Biochemist: How does a nanobody grip a site made mostly of acidic loops and short strands, where buried charges and backbone groups need partners to replace water? The target is a LytR/CpsA/Psr regulator C-terminal domain-containing protein from Aeromicrobium.

Target: MAEEATCEIKKVARGEVLSSNLVMVHVYNSSKRAGIANRVKINLERRGFLGGVAKNNPGRVKVKNVTVLAPDPDDPRVKLVAQQFKGKVAKAAPDFETEDGISVLIGPDYKGLKKAKTKVKASRDVSVCVPAITLP

Starting nanobody: QVQLVESGGGLVQPGGSLRLSCAASGSTGDIFYMGWYRQAPGEQRESVASMYDDGRKAYADSVKGRFTISRDNAKNTVALQMNSLKPEDTAVYYCHARVVRRGKLKKYWGQGTQVTVSS

In silico complex, binder last:
Amino acid sequence: MAEEATCEIKKVARGEVLSSNLVMVHVYNSSKRAGIANRVKINLERRGFLGGVAKNNPGRVKVKNVTVLAPDPDDPRVKLVAQQFKGKVAKAAPDFETEDGISVLIGPDYKGLKKAKTKVKASRDVSVCVPAITLP
Amino acid sequence: QVQLVESGGGLVQPGGSLRLSCAASGSTGDIFYMGWYRQAPGEQRESVASMYDDGRKAYADSVKGRFTISRDNAKNTVALQMNSLKPEDTAVYYCHARVVRRGKLKKYWGQGTQVTVSS
């Protein structure tokens, strides 16, 4: 299938504010706790993030607490997502096809979310694909 | 609507080089992303190198310093220069594009080109 999600390209220039509402997050469970991916996604949505998929991790990247999967670890969105979590947050390249946005693996040692800002200053130009606003 | 055609695969000795090329044709619209994935037998398809419309480049940890992605915007072509090849780079390499048209994201895959690194 070649056609899937709605997408509007938003450009954030270096030095401009990148807010959680421009960041799609996908959450993958790498623990034995049923439902944790969906719970984490919901909690991130409460912080303004756009919720994507919540599934079991199909890949082999190892996870203790939290690992952020991104093809480019210097993507400003990676910092914004990583800072939401308590404890050590690892970064890794994905070993499976990820959707646009930032993917997060939740491991067996998951320590939860911490108090954190939902905005960062973009460290460089970034283009993001976010869902179009559709009126019923 | 979009066709992706890979070329440049083949058999090469360890330490050798190959250059893969991917040309996009058809109703290309706004190409948001072009890049390369690979899949070895028994593995999931993994990202190798990525090029976004904002100039971002990204590489898998296993290929950093050895592979270079580049784009020829005039021809909607992306290339992957693969140097210092290792047997573990053996895989089918797929061109992948994500195209935005009329507010919709569409994903396209090429048919793949085999890269084999062996003595």

Structural biologist: Every structure and effect on binding here comes from computation, not measurement. Numbering runs sequentially along each chain, without an antibody scheme. Each trial is compared with the parent sequence, the best design so far.

Biochemist: The first trial combines F32→Y and Y33→F in CDR1, D54→R in CDR2 and K106→Y in CDR3. What happens?

Structural biologist: F32 rests on target I9 and S127 to C129, D54 hydrogen-bonds to the S127 backbone, K106 grazes E3, and Y33 has no stable partner. Predicted binding is stronger, making this the parent sequence. The nanobody repositions: Y106 lies against target E3, E4 and A5, Y32 makes only glancing contact, and R54 nears the similarly charged R124. No single substitution can claim the gain.

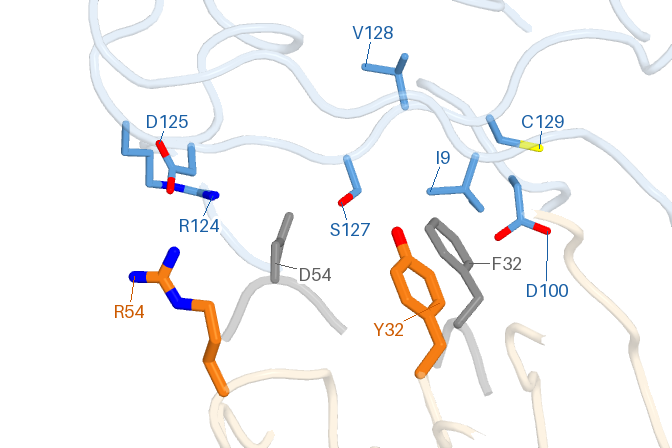
F32→Y and D54→R near target I9, R124 and S127, with old side chains gray, new ones orange and target residues blue. The close-ups each come from a single predicted structure, whose polar contacts are dashed; only those that persist from model to model count as bonds in the text.

Biochemist: What about Y52→V in CDR2?

Structural biologist: Y52 sits against target P71. Predicted binding is essentially unchanged, so the parent sequence stays. Valine also reaches P71, suggesting that this contact needs no aromatic ring.

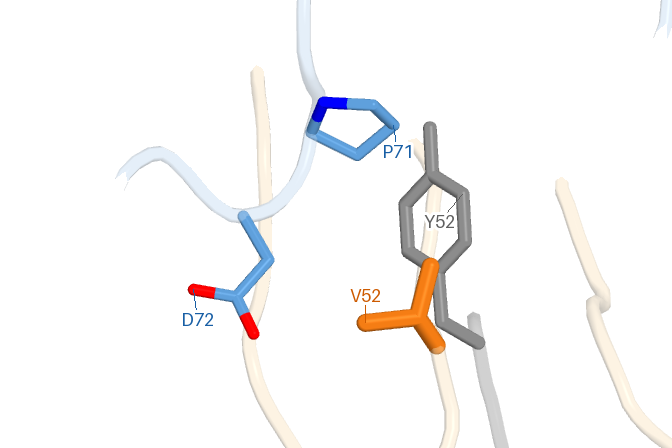
Y52→V beside target P71 and D72.

Biochemist: And Y106→N?

Structural biologist: Y106 covers target E3 to A5. The variant comes out behind in the prediction and is dropped. No reliable binding arrangement emerges; asparagine may offer too little surface to that stretch.

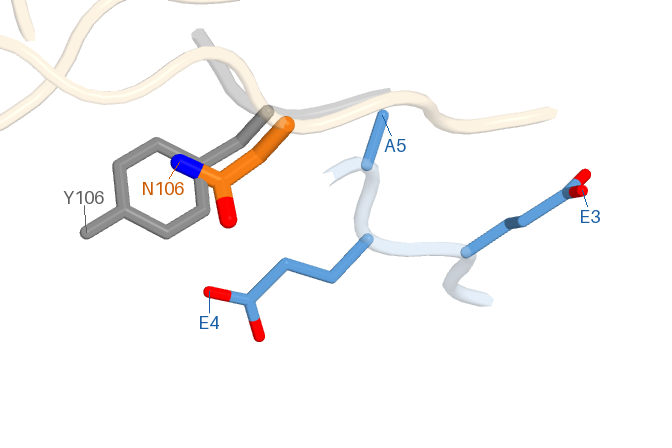
Y106→N beside target E3, E4 and A5.

Biochemist: Suppose L105→V accompanies Y106→G in CDR3?

Structural biologist: Next to the Y106 patch, L105 pairs its backbone with target T6 and C7 and touches C7, I9 and D100. Predicted binding is much weaker, so neither is kept. The placement is uncertain, but glycine removes the ring and could loosen the backbone pairing.

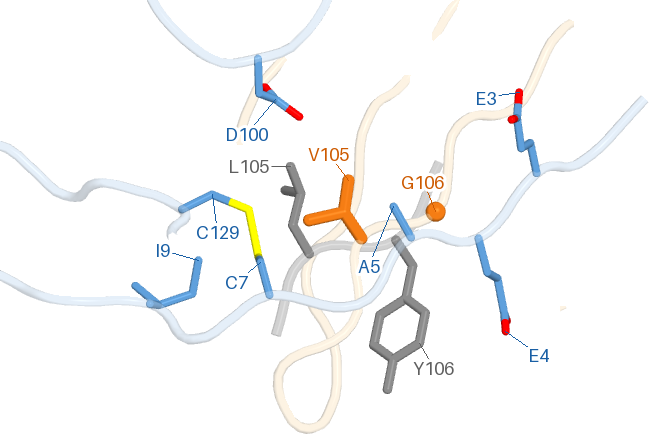
L105→V and Y106→G near target E3 to A5, C7 and I9.

Biochemist: What does V99→I do in CDR3?

Structural biologist: V99 has no lasting contact with the target. Isoleucine comes out ahead in the prediction and joins the parent sequence. It has no lasting contact either, though binder R56 now engages target P71. The contacts don't readily explain the gain.

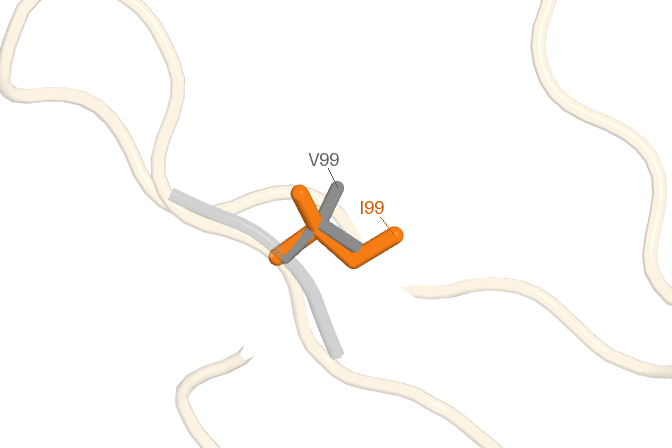
V99→I, with no target residue close enough to draw.

Biochemist: And L105→V alone?

Structural biologist: L105 still lies along target T6, C7 and I9 and reaches D100. The prediction is about level, and leucine stays. Valine loses D100 but preserves the backbone bonds and the packing on C7 and I9. That points to Y106→G as the likelier problem in the earlier pair.

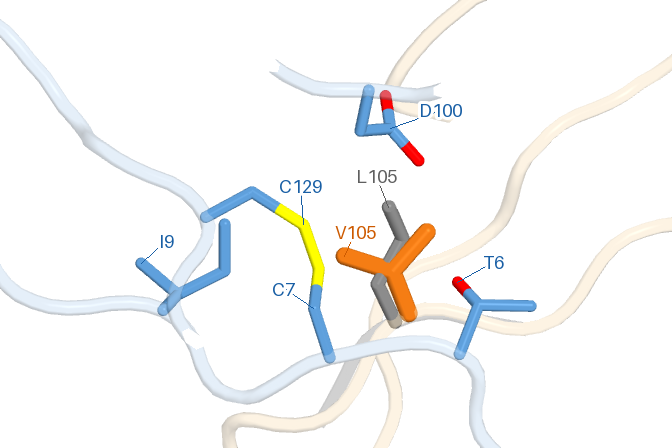
L105→V beside target T6, C7, I9 and D100.

Biochemist: How about R54→S, R56→K, R98→Y and L105→E together?

Structural biologist: In CDR2, R54 leans on target R124, while R56 contacts P71 and forms a salt bridge with D72. In CDR3, R98 bridges to E97 and D100, and L105 lies against the strand. This set falls far behind in the prediction and is discarded. No dependable complex is modelled. Removing a positive charge and adding a negative one near target D100 could be costly, but the effects aren't separable.

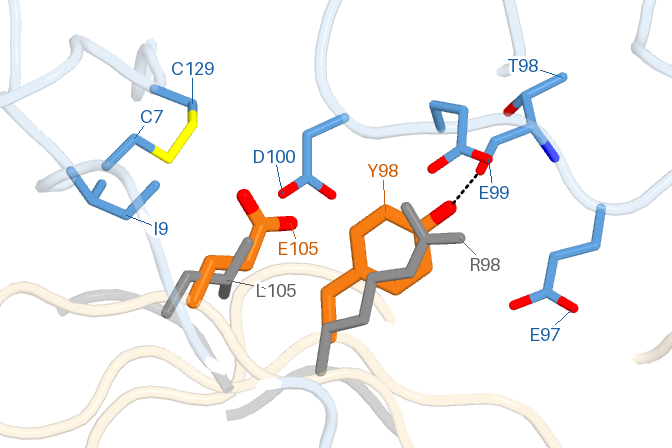
L105→E and R98→Y near target C7, I9, E97 and D100.

Biochemist: What of just R54→K and R56→Q?

Structural biologist: These arginines meet target R124 and the P71–D72 loop, respectively. Predicted binding weakens, so both remain. K54 finds no regular partner, Q56 only brushes the loop, and binder S47 loses its backbone bond to target D95. Either substitution could be responsible.

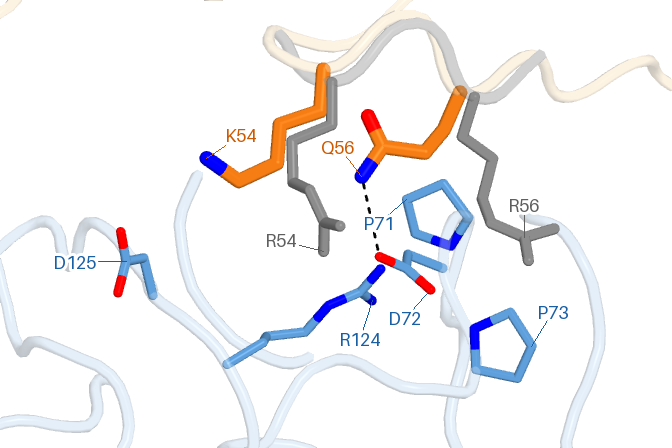
R56→Q and R54→K near target P71, D72 and R124.

Biochemist: Now take Y32→D, Y52→D, Y106→T and Y108→W.

Structural biologist: Y32 skims target I9, R77, D100 and S127; Y52 touches P71; Y106 covers E3 to A5; and Y108, also in CDR3, hydrogen-bonds to E3. The prediction puts this variant far behind, and it is set aside. Its placement is unresolved. New carboxylates facing an acidic surface and the lost ring at 106 are both plausible causes.

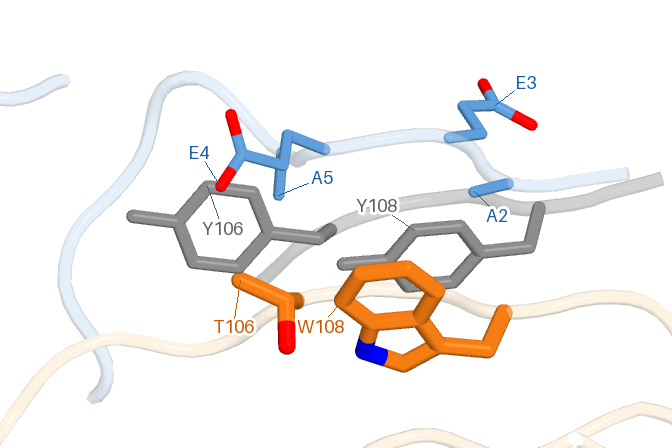
Y106→T and Y108→W near target A2 to A5.

Biochemist: And R54→D with R56→I?

Structural biologist: Again, R54 touches target R124, and R56 holds P71 and D72. Predicted binding is weaker, leaving the parent sequence in place. D54 makes no persistent contact despite nearby R124, while I56 touches P71 and D72 without a salt bridge. Both paired trials remove R54, so its loss may matter, though neither isolates it.

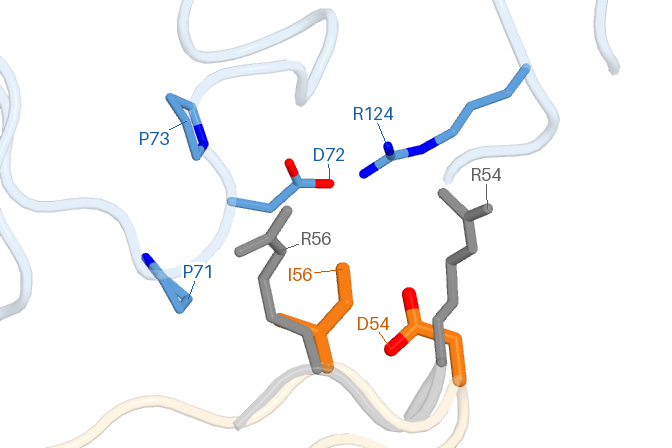
R56→I and R54→D near target P71, D72 and R124.

Biochemist: What follows from H96→G, R98→Y, R101→L and Y106→F in CDR3?

Structural biologist: H96 grazes target E97, R98 pairs with E97 and D100, R101 pairs with E3, and Y106 covers E3 to A5. Much weaker predicted binding rules the combination out. There is no trustworthy structure to inspect. Lost salt bridges are a reasonable suspect, and phenylalanine at 106 cannot be judged separately.

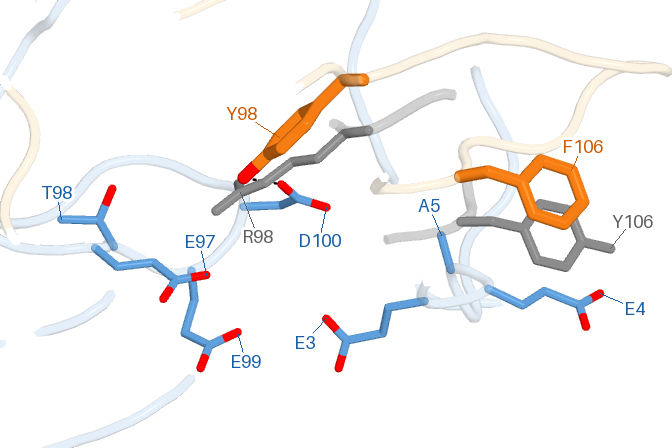
R98→Y and Y106→F near target E3 to A5, E97 and D100.

Biochemist: How does Y32→K fare with A58→I in CDR2?

Structural biologist: Y32 lightly touches the area around target I9, and A58 just reaches P71 and A93. The pair comes out behind in the prediction and isn't adopted. K32 has no consistent partner, I58 presses on target P94 to F96, and the nanobody shifts, separating its framework S47 from D95 and F96. The added bulk may displace that backbone pairing.

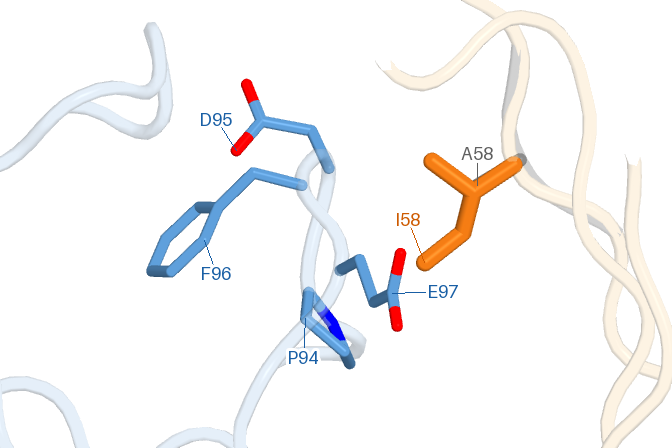
A58→I near target P94 to E97, with the earlier binder superimposed on the new pose.

Biochemist: What about Y52→M?

Structural biologist: Y52 rests on target P71. Predicted binding holds about steady, and tyrosine stays. Methionine keeps the contact, so this position seems to accept varied hydrophobic shapes.

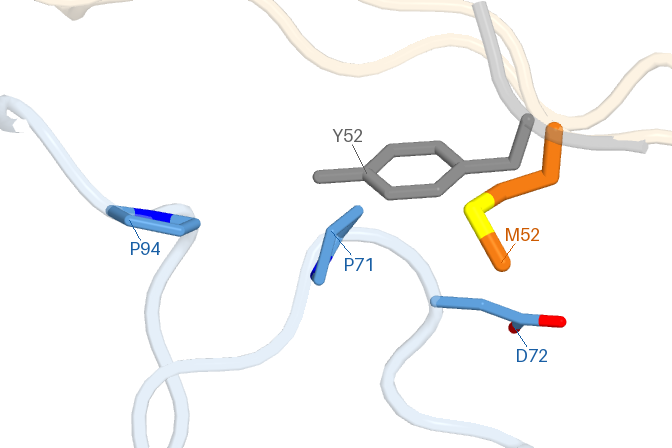
Y52→M near target P71, D72 and P94.

Biochemist: And Y52→V with G103→R in CDR3?

Structural biologist: Y52 has its P71 contact, and G103 shares a backbone hydrogen bond with target I9. The pair comes out ahead in the prediction and enters the parent sequence. V52 still touches P71, while R103 retains the backbone bond and adds a salt bridge to target E8. Since Y52→V alone was neutral earlier, arginine probably supplies the gain.

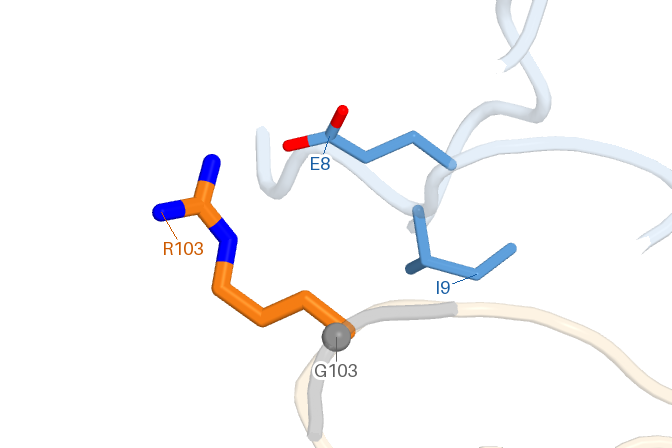
G103→R beside target E8 and I9.

Biochemist: What does R56→A do?

Structural biologist: R56 now forms salt bridges with target D72 and D74 but lies near the positive R124. Predicted binding is stronger, and alanine is carried forward. A56 still touches D72, and binder R54 takes up a salt bridge with it. Perhaps one arginine suits this patch better than two, which also fits the setbacks when R54 was replaced.

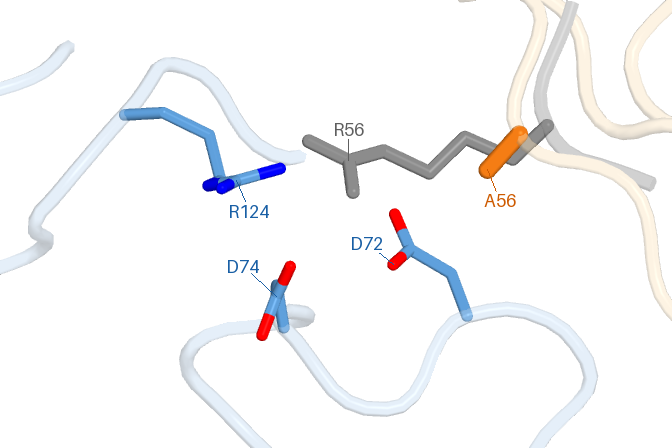
R56→A near target D72, D74 and R124.

Biochemist: And M34→V in CDR1 with D53→E in CDR2?

Structural biologist: Neither old residue keeps a contact with the target. The prediction places the variant ahead, so both are retained. E53 hydrogen-bonds to target S127, plausibly thanks to its longer reach, while V34 stays out of contact. Their contributions aren't separated.

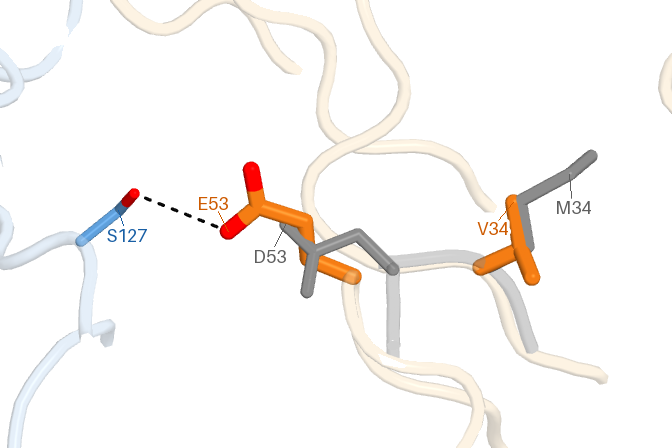
D53→E and M34→V, with target S127 shown.

Biochemist: Which design is best overall?

Structural biologist: That last variant, which has a confidently modelled interface and much stronger predicted binding than the start.

Best design: QVQLVESGGGLVQPGGSLRLSCAASGSTGDIYFVGWYRQAPGEQRESVASMVERGAKAYADSVKGRFTISRDNAKNTVALQMNSLKPEDTAVYYCHARIVRRRKLYKYWGQGTQVTVSS

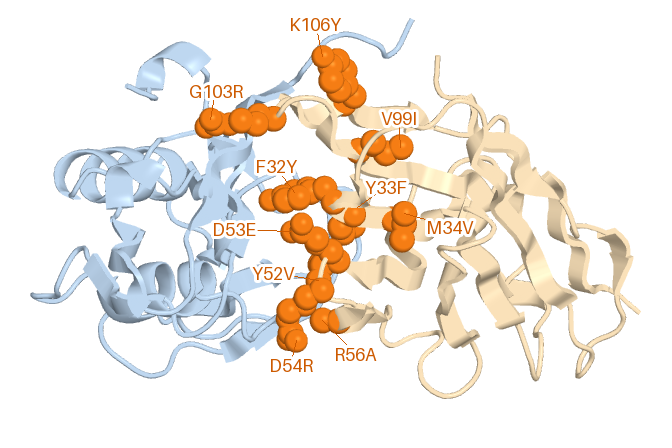
The final complex, with the target pale blue, the binder pale orange and side chains that differ from the start as orange spheres.

Biochemist: So what does this target want from a binder?

Structural biologist: The predictions favor a CDR3 that pairs backbones with target T6, C7 and I9, with leucine or valine at binder 105 and tyrosine at 106 covering target E3 to A5. Positive side chains meet the surrounding acids: binder R98 with D100, R101 with E3, R103 with E8, and K107 with E99 and D100. Isoleucine is preferred at binder 99, for unclear reasons.

In CDR2, they favor a hydrophobic residue at 52 against target P71, R54 facing D72 and D74, and alanine at 56, with E53 reaching S127. The framework adds S47 against target D95, and Y37 and W109 against E97.

They argue against small polar replacements for binder Y106 and, less certainly because the substitutions came in groups, against losing R54 or R98, enlarging A58, or placing carboxylates at 32, 52 or 105. Even on this acidic surface, an extra arginine appears useful only where its neighbors suit it.